Minibinder variants against a Chromatiaceae SET domain-containing protein

The target was a SET domain-containing protein from Chromatiaceae, and the sequence used may represent only one domain of it.

Target sequence: MFDHPQEMHPMTAPDNKPNIGRLRERVAKGPSSLHGQGCFARVAFRAGDFIGTYQGREARRDGTYVLWISSDGKHWIGRSGRNLLRWLNHSNRPNAVFDGFDLYALTDIGIGEEITFDYTAGADHQR

Starting minibinder, 64 residues: QEPPYVRLNGRTIPVETVRRLARRRLRKKGNRARVVRVTQLTDVTFRFDLSDGSFLYVRLRARR

Predicted structure:
Amino acid sequence: MFDHPQEMHPMTAPDNKPNIGRLRERVAKGPSSLHGQGCFARVAFRAGDFIGTYQGREARRDGTYVLWISSDGKHWIGRSGRNLLRWLNHSNRPNAVFDGFDLYALTDIGIGEEITFDYTAGADHQR
Amino acid sequence: QEPPYVRLNGRTIPVETVRRLARRRLRKKGNRARVVRVTQLTDVTFRFDLSDGSFLYVRLRARR
Repeated sequence: MFDHPQEMHPMTAPDNKPNIGRLRERVAKGPSSLHGQGCFARVAFRAGDFIGTYQGREARRDGTYVLWISSDGKHWIGRSGRNLLRWLNHSNRPNAVFDGFDLYALTDIGIGEEITFDYTAGADHQR
Repeated sequence: QEPPYVRLNGRTIPVETVRRLARRRLRKKGNRARVVRVTQLTDVTFRFDLSDGSFLYVRLRARR
């Protein structure tokens, strides 16, 4: 099987990494025991593994699916999620963590396990 | 001396987990330096000292 991912955008595929297939091959939306719909592993992840990038349009205002990141706690960049990672639920004991808009496994995550992050990690109420 | 575990997002995790995260970030930028020391500065901030004498700060601040 020969993959030739397009390199039109930095966000679409680092095509020199065979384990960076489409996000829907690695995660799935489904009903959550935590809240509504959730995001679930379709493959096993080891602690430290890259899971996917929170993709979407730049956001200037808050919204249900807007993920905010900051390097200094003062200046925040928002992205209104448009891919399967928009379904990630909150946990006080998450198994994943964002570094910028990139999601990494914090612990080992088994197939079928819900993937969660801490919605409030390192932030206070910012608008 | 690097501790074997750190506390992040309400979990106690092996320090190797955050070292792997730093390594993948370095690889994204084409940097082949190794992580030689990990220091946790805050609940969400880590300093990584690198084999080439430089360092990297990682700040795990994301909110939704």

The site consisted mostly of strands and loops. Target residues F50, Y104 and L106 offered a largely nonpolar surface to the binder's helix and first two strands, with the target's acidic D99 and D102 nearby. The binder's C-terminal tail ran past target F98 and W68 and ended among Y54, Y65 and Y119.

All structures were computed, and so was every verdict on whether a mutation strengthened, weakened or maintained binding. Each round was compared with the parent, meaning the best design up to that point.

Round 1 made K28N, and its predicted effect was negative. In the parent's helix, K28 formed a salt bridge with target D102. Asparagine is shorter and uncharged, so it probably could not replace that pairing, although the variant's position on the target was too uncertain to check.

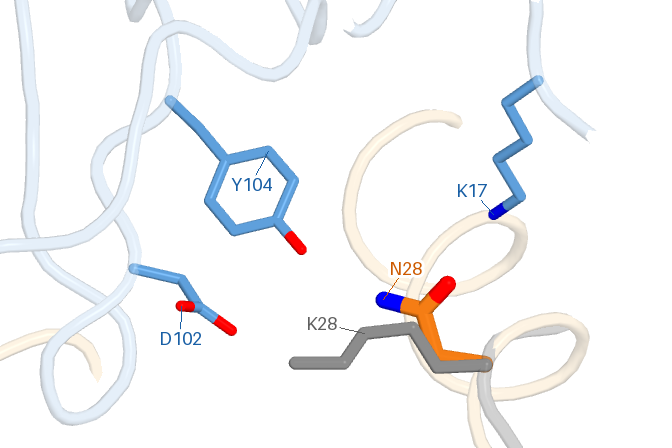
K28N overlaid on the parent's pose, with the old side chain in gray, the new one in orange and target K17, D102 and Y104 in blue. Throughout, dashed lines are the polar contacts of just the one model drawn; a bond that most other predictions lack is treated as absent in the text.

In round 2, L8E scored far below the parent. L8, on the binder's first strand, had rested against target L106. No reliable complex emerged for the variant, plausibly because a carboxylate pays a high price for shedding water beside a nonpolar side chain.

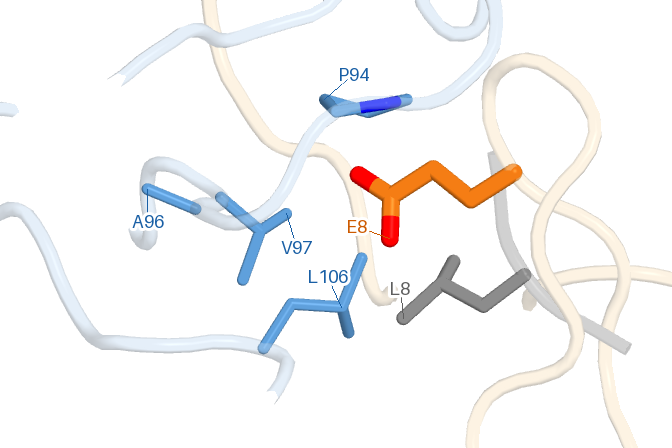
L8E overlaid on the parent's pose, near target P94, V97 and L106.

R63L, in round 3, was predicted to be strongly deleterious. R63 in the binder's tail had made a backbone-to-backbone hydrogen bond with target W68 and lain against W76. The variant could not be placed with confidence. Leucine can make the same backbone bond, so the likelier loss was arginine's long, cationic side chain, which suits a tryptophan ring.

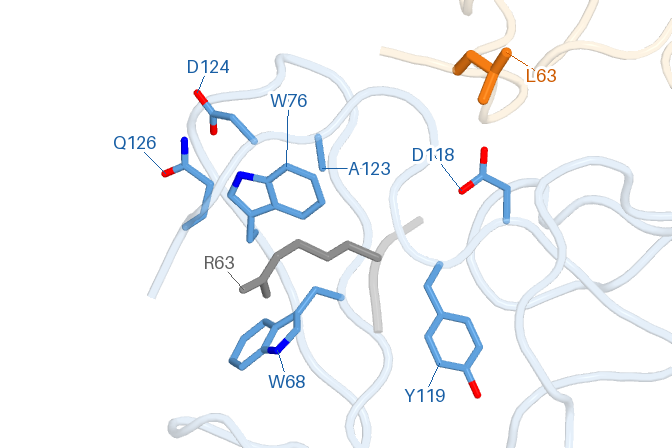
R63L overlaid on the parent's pose, near target W68, W76 and D124.

Round 4 paired N9H with R11E and greatly underperformed in silico. The binder's loop residue N9 had touched target P94, while R11, on the second strand, hydrogen-bonded to the backbone of target R93 and P94. Glutamate cannot donate such bonds, which may explain the lack of a settled binding mode, but the two mutations were not separated.

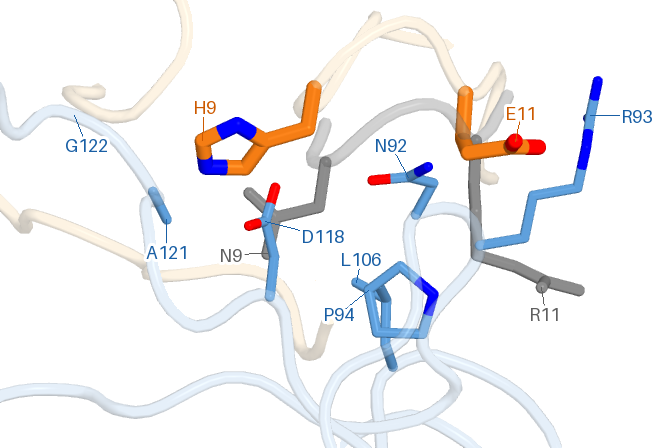
N9H and R11E overlaid on the parent's pose, near target R93, P94 and L106.

Round 5 tried A62S, which was predicted to be highly damaging. The methyl group of A62 in the tail had sat against target F98. The variant gave no dependable pose, but a hydroxyl may be poorly accommodated in so close a nonpolar contact.

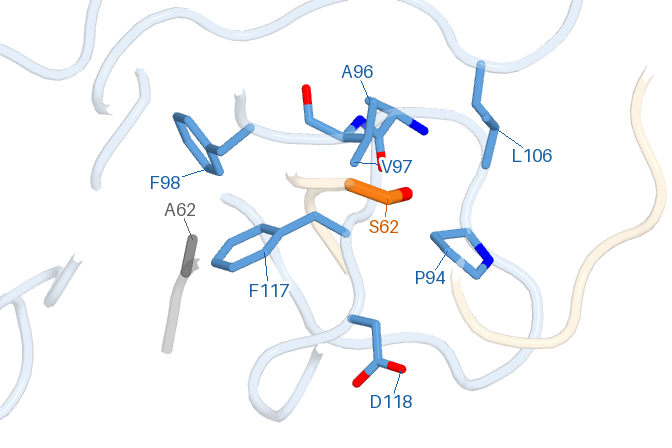
A62S overlaid on the parent's pose, near target V97, F98 and F117.

V44I and L60A together, in round 6, scored far below the parent. Both positions lay in binder loops, with V44 against target G122 and L60 against target V97 and D99. Alanine may have removed useful packing, or isoleucine may have crowded its surroundings; the modelled complex was too uncertain to tell.

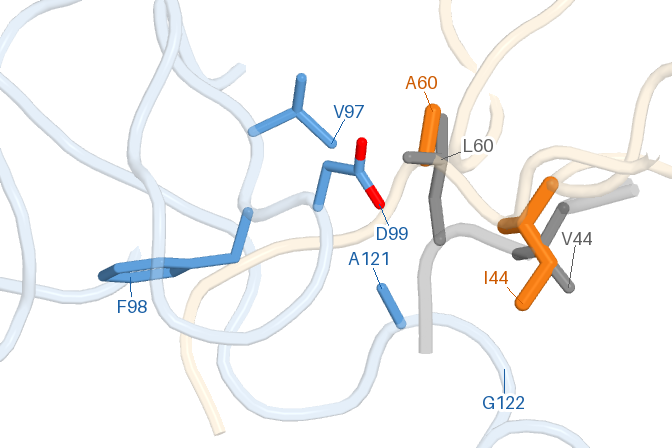
V44I and L60A overlaid on the parent's pose, near target V97, D99 and G122.

Round 7 combined L8F, R59M and R63Q, with a negative predicted effect. In the parent, L8 met target L106, R59 on the fifth strand hydrogen-bonded to the backbone of target S71, and R63 leaned on target W76. The variant enlarged a nonpolar side chain and gave up two positive charges. Its placement was doubtful, and no single mutation could be blamed.

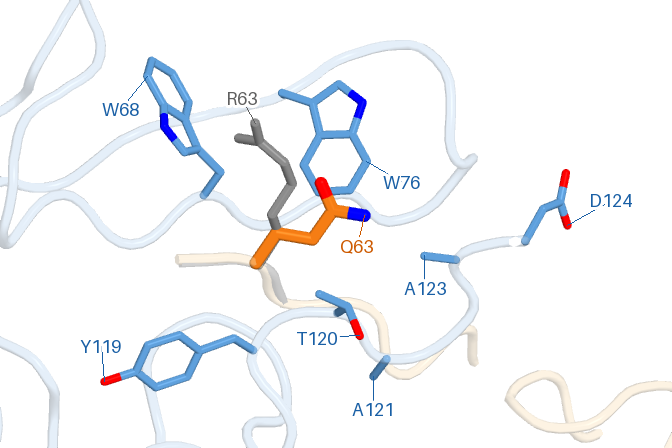
R63Q with target W68, W76, Y119 and T120.

In round 8, R25T was predicted to be strongly deleterious. R25 had reached from the binder's helix to form a salt bridge with target D99. No convincing pose remained. Threonine lacks both the charge and the reach, and its branched side chain is less suited to a helix, any of which could have contributed.

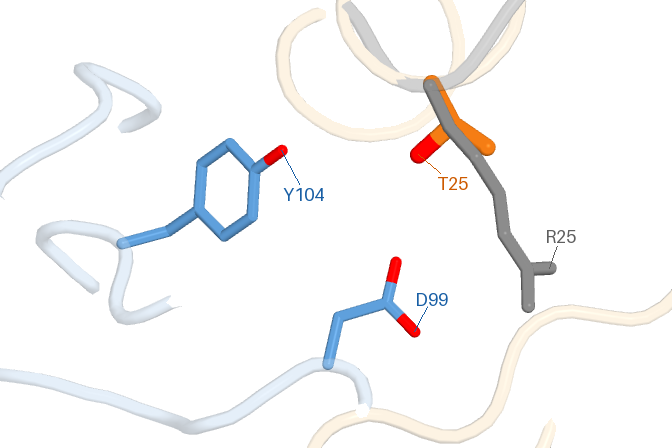
R25T overlaid on the parent's pose, near target D99 and Y104.

Round 9 made R24H, which scored far above the parent. Like the arginine before it, this helix residue nestled against target F50 and Y104, but histidine also hydrogen-bonded to Y104. Its compact ring probably suited the aromatic patch by supplying packing and a polar partner together. Binder R11 lost its packing against target P94. The variant became the parent.

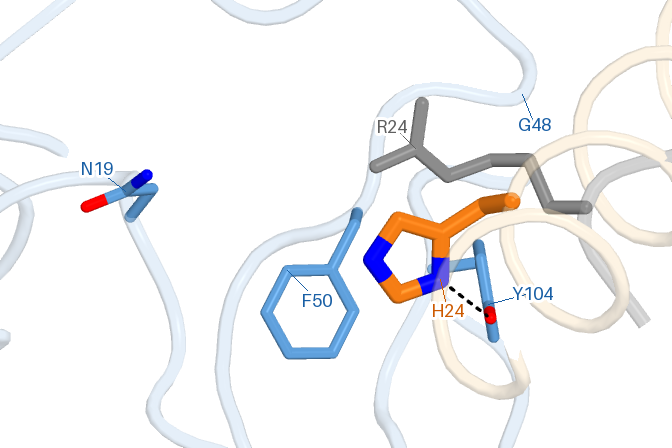
R24H with target G48, F50 and Y104.

R20Y and S54T, in round 10, had a strongly negative predicted effect. R20 in the helix had hydrogen-bonded to the backbone of target A47, touched G48 and formed a salt bridge with D49. Tyrosine kept only the G48 contact. Binder position 54, on the fifth strand, had no lasting contact in either form, so the lost polar bonds were the likelier cause, though an effect of S54T on the fold was not excluded.

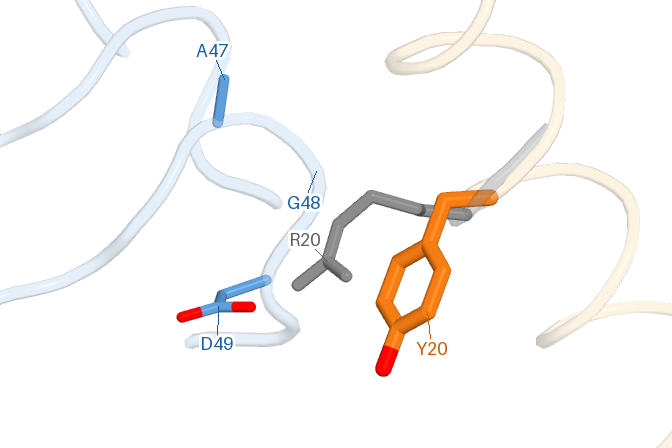
R20Y with target A47, G48 and D49.

Round 11 tested L21A, and it underperformed in silico by a wide margin. L21 in the helix had packed against target D99 and Y104. The variant had no well-defined placement, and trimming the side chain to a methyl group presumably left a gap between helix and target.

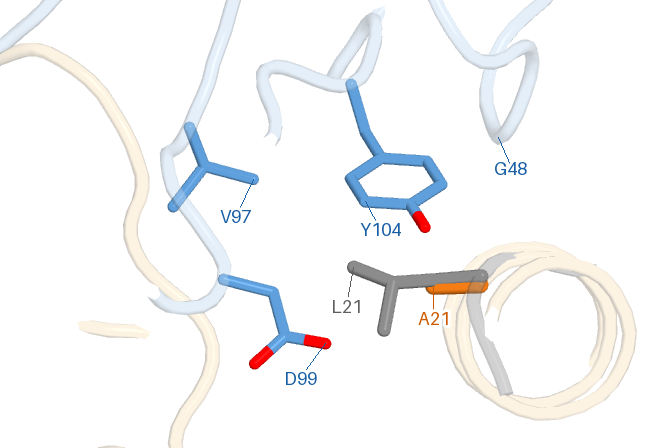
L21A overlaid on the parent's pose, near target V97, D99 and Y104.

Round 12 combined R59K with R61G and was predicted to be highly advantageous. Binder position 59 exchanged its contacts with target S71 for a salt bridge to D124. R61 had bonded to the backbone of target S70 and S71 and lain against G73 and W76, whereas glycine made a backbone-to-backbone hydrogen bond with target F98. Binder A62 gained contact with target L67, and binder L60 lost target V97. Glycine's flexibility may have let the tail settle differently, though neither mutation was tested alone. Both were carried forward.

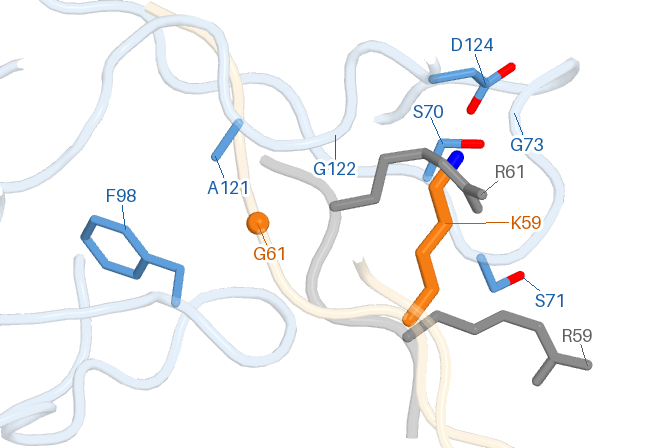
R59K and R61G with target S70, S71, F98 and D124.

In round 13, the set of L21I, V58M and K59R was predicted to be beneficial. I21 kept the contact with target Y104 but not D99, while M58 on the fifth strand packed against D99, which valine had only grazed. The restored R59 kept the salt bridge to target D124, touched S71 and G73, and hydrogen-bonded to the G122 backbone. Elsewhere, binder R63 gained a bond to the backbone of target T120, while binder N9 and R11 lost some contacts. The longer side chains at 58 and 59 may have covered the site better, but the credit belonged to the set, which became the parent.

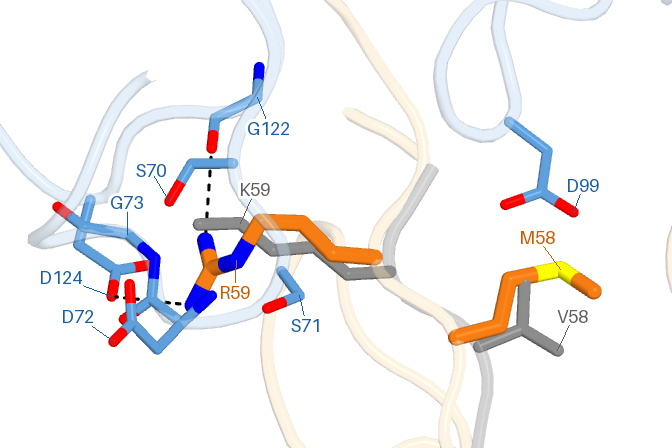
V58M and K59R with target S71, D99, G122 and D124.

Round 14 introduced N9Q and R59L, a pair predicted to be neutral. L59 lay against target S71 and D72, giving up the bonds to D124 and G122. Q9 packed against target P94 and A121, and binder R11 regained contacts with target R93, L106 and T107. These gains may have offset the losses, or neither may have mattered much. The parent was kept.

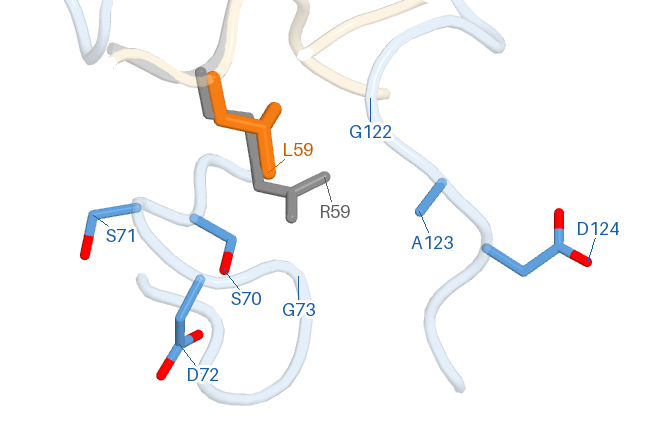
R59L with target S71, D72, G122 and D124.

I21D, R25Y and A62I, in round 15, scored far below the parent. The original residues had supplied packing against target Y104, the salt bridge to D99 and a contact with L67 and F98, respectively. No trustworthy pose was obtained. An aspartate near target D99, a missing positive charge and extra bulk in the tail were all plausible causes.

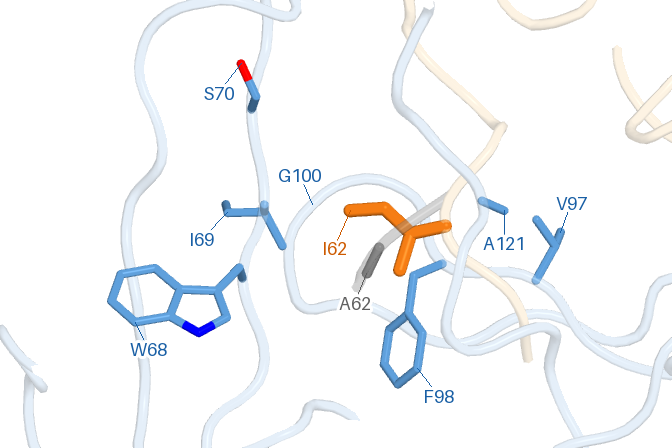
A62I overlaid on the parent's pose, near target W68, V97 and F98.

Round 16 brought together L8I, I21R and R27I, and the predicted effect was strongly negative. Binder L8 and I21 had met target L106 and Y104, while R27 in the helix had no consistent partner. Placing a charge at the packed position 21 seemed the likeliest problem, but the variant's pose was unresolved and the other mutations may have contributed.

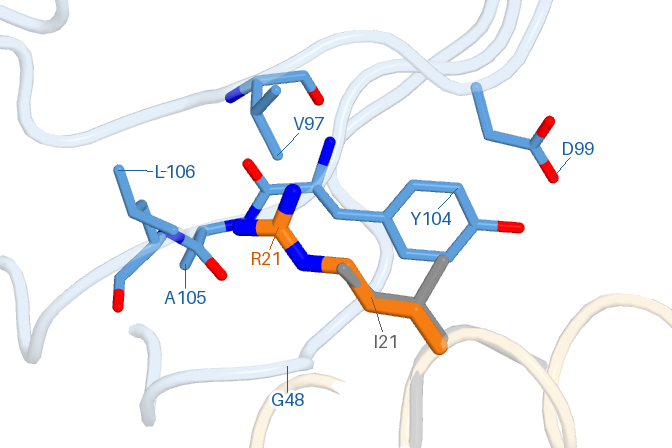
I21R overlaid on the parent's pose, near target D99, Y104 and L106.

In round 17, R27K, R32N and V44L were predicted to be tolerated, scoring about level with the parent. Binder position 27 and loop position 32 made no stable contact with the target before or after. L44 sat more fully against target G122 than valine had, and binder N9 and R11 recovered some contacts, while binder R63 lost its bond to target T120. The mutations were not carried forward.

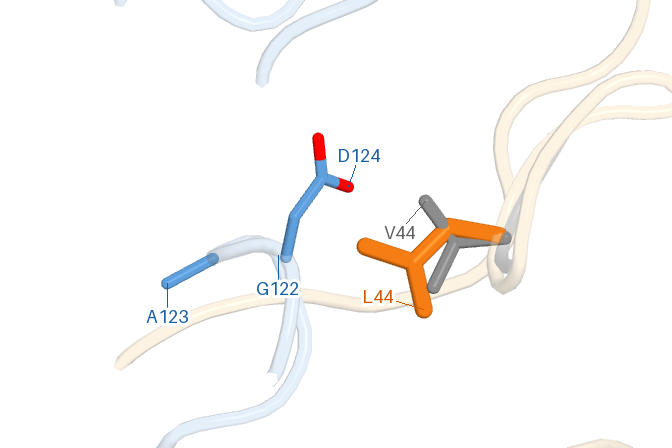
V44L with target G122, A123 and D124.

Round 18 made R25I, R32S and R64K, which underperformed in silico. I25 only brushed target D99 and Y104, losing the salt bridge, and binder position 32 still had no steady partner. At the tail's end, lysine kept arginine's bonds to the backbone of target R86, L88 and Y119, but lost those to the Y54 and Y119 side chains, along with packing against V66 and L67. Arginine's broad guanidinium group can probably serve more partners here, though the lost salt bridge could also explain the result.

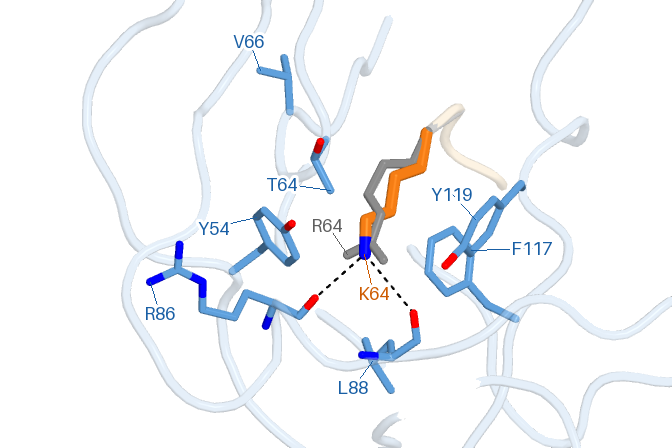
R64K with target Y54, R86, L88 and Y119.

Round 19 combined R27Q, L60V and R64G and was predicted to be deleterious. Q27 scarcely reached target N16, and V60 rested against target V97 where leucine had met D99. G64 retained only the backbone bond with target Y119. Emptying the pocket that arginine had filled was probably the main cost, although it was not isolated, and renewed contacts from binder N9 and R11 did not make up the difference.

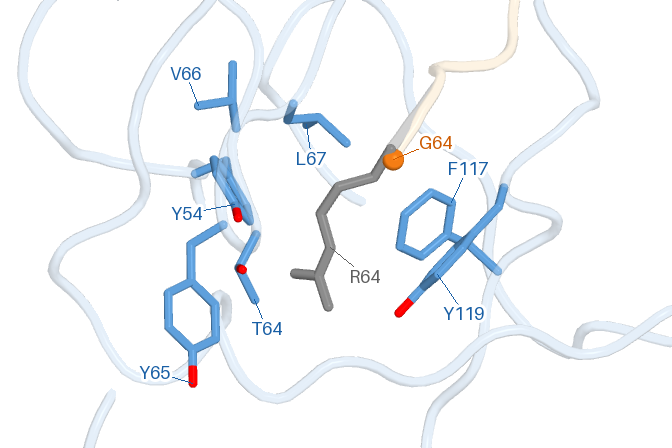
R64G with target Y54, Y65, F117 and Y119.

The best design overall came from round 13. It differed from the start by L21I, R24H, V58M and R61G, scored far above it, and had a confidently predicted interface.

Final sequence: QEPPYVRLNGRTIPVETVRRIARHRLRKKGNRARVVRVTQLTDVTFRFDLSDGSFLYMRLGARR

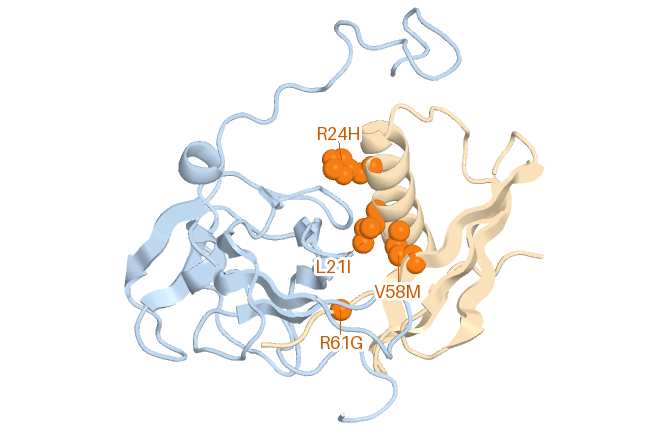
The whole final complex, with the target in pale blue, the binder in pale orange and the side chains that differ from the start as orange spheres.

The predictions favored a binder that held this target with both its helix and its tail. On the helix, they favored histidine at 24 against target F50 and Y104, and leucine or isoleucine at 21. Around these they favored long, positive side chains, with binder R20, R25 and K28 paired with target D49, D99 and D102. Leucine at binder position 8 covered target L106, and arginine at 11 bonded to the target backbone at P94.

In the tail, the predictions favored alanine at 62 against target F98 and arginine at 63 against target W76. On the evidence of combined mutations, they also favored methionine at 58, glycine at 61 and arginine at 64, the last filling the pocket by target Y54 and Y119. Binder positions 9, 27, 32, 44 and 59 accepted some substitutions. The changes to avoid, by these predictions, were charge at 8 or 21, a very small residue at 21, polarity or bulk at 62, and removal of the basic side chains that met the target's acids or anchored the end of the tail.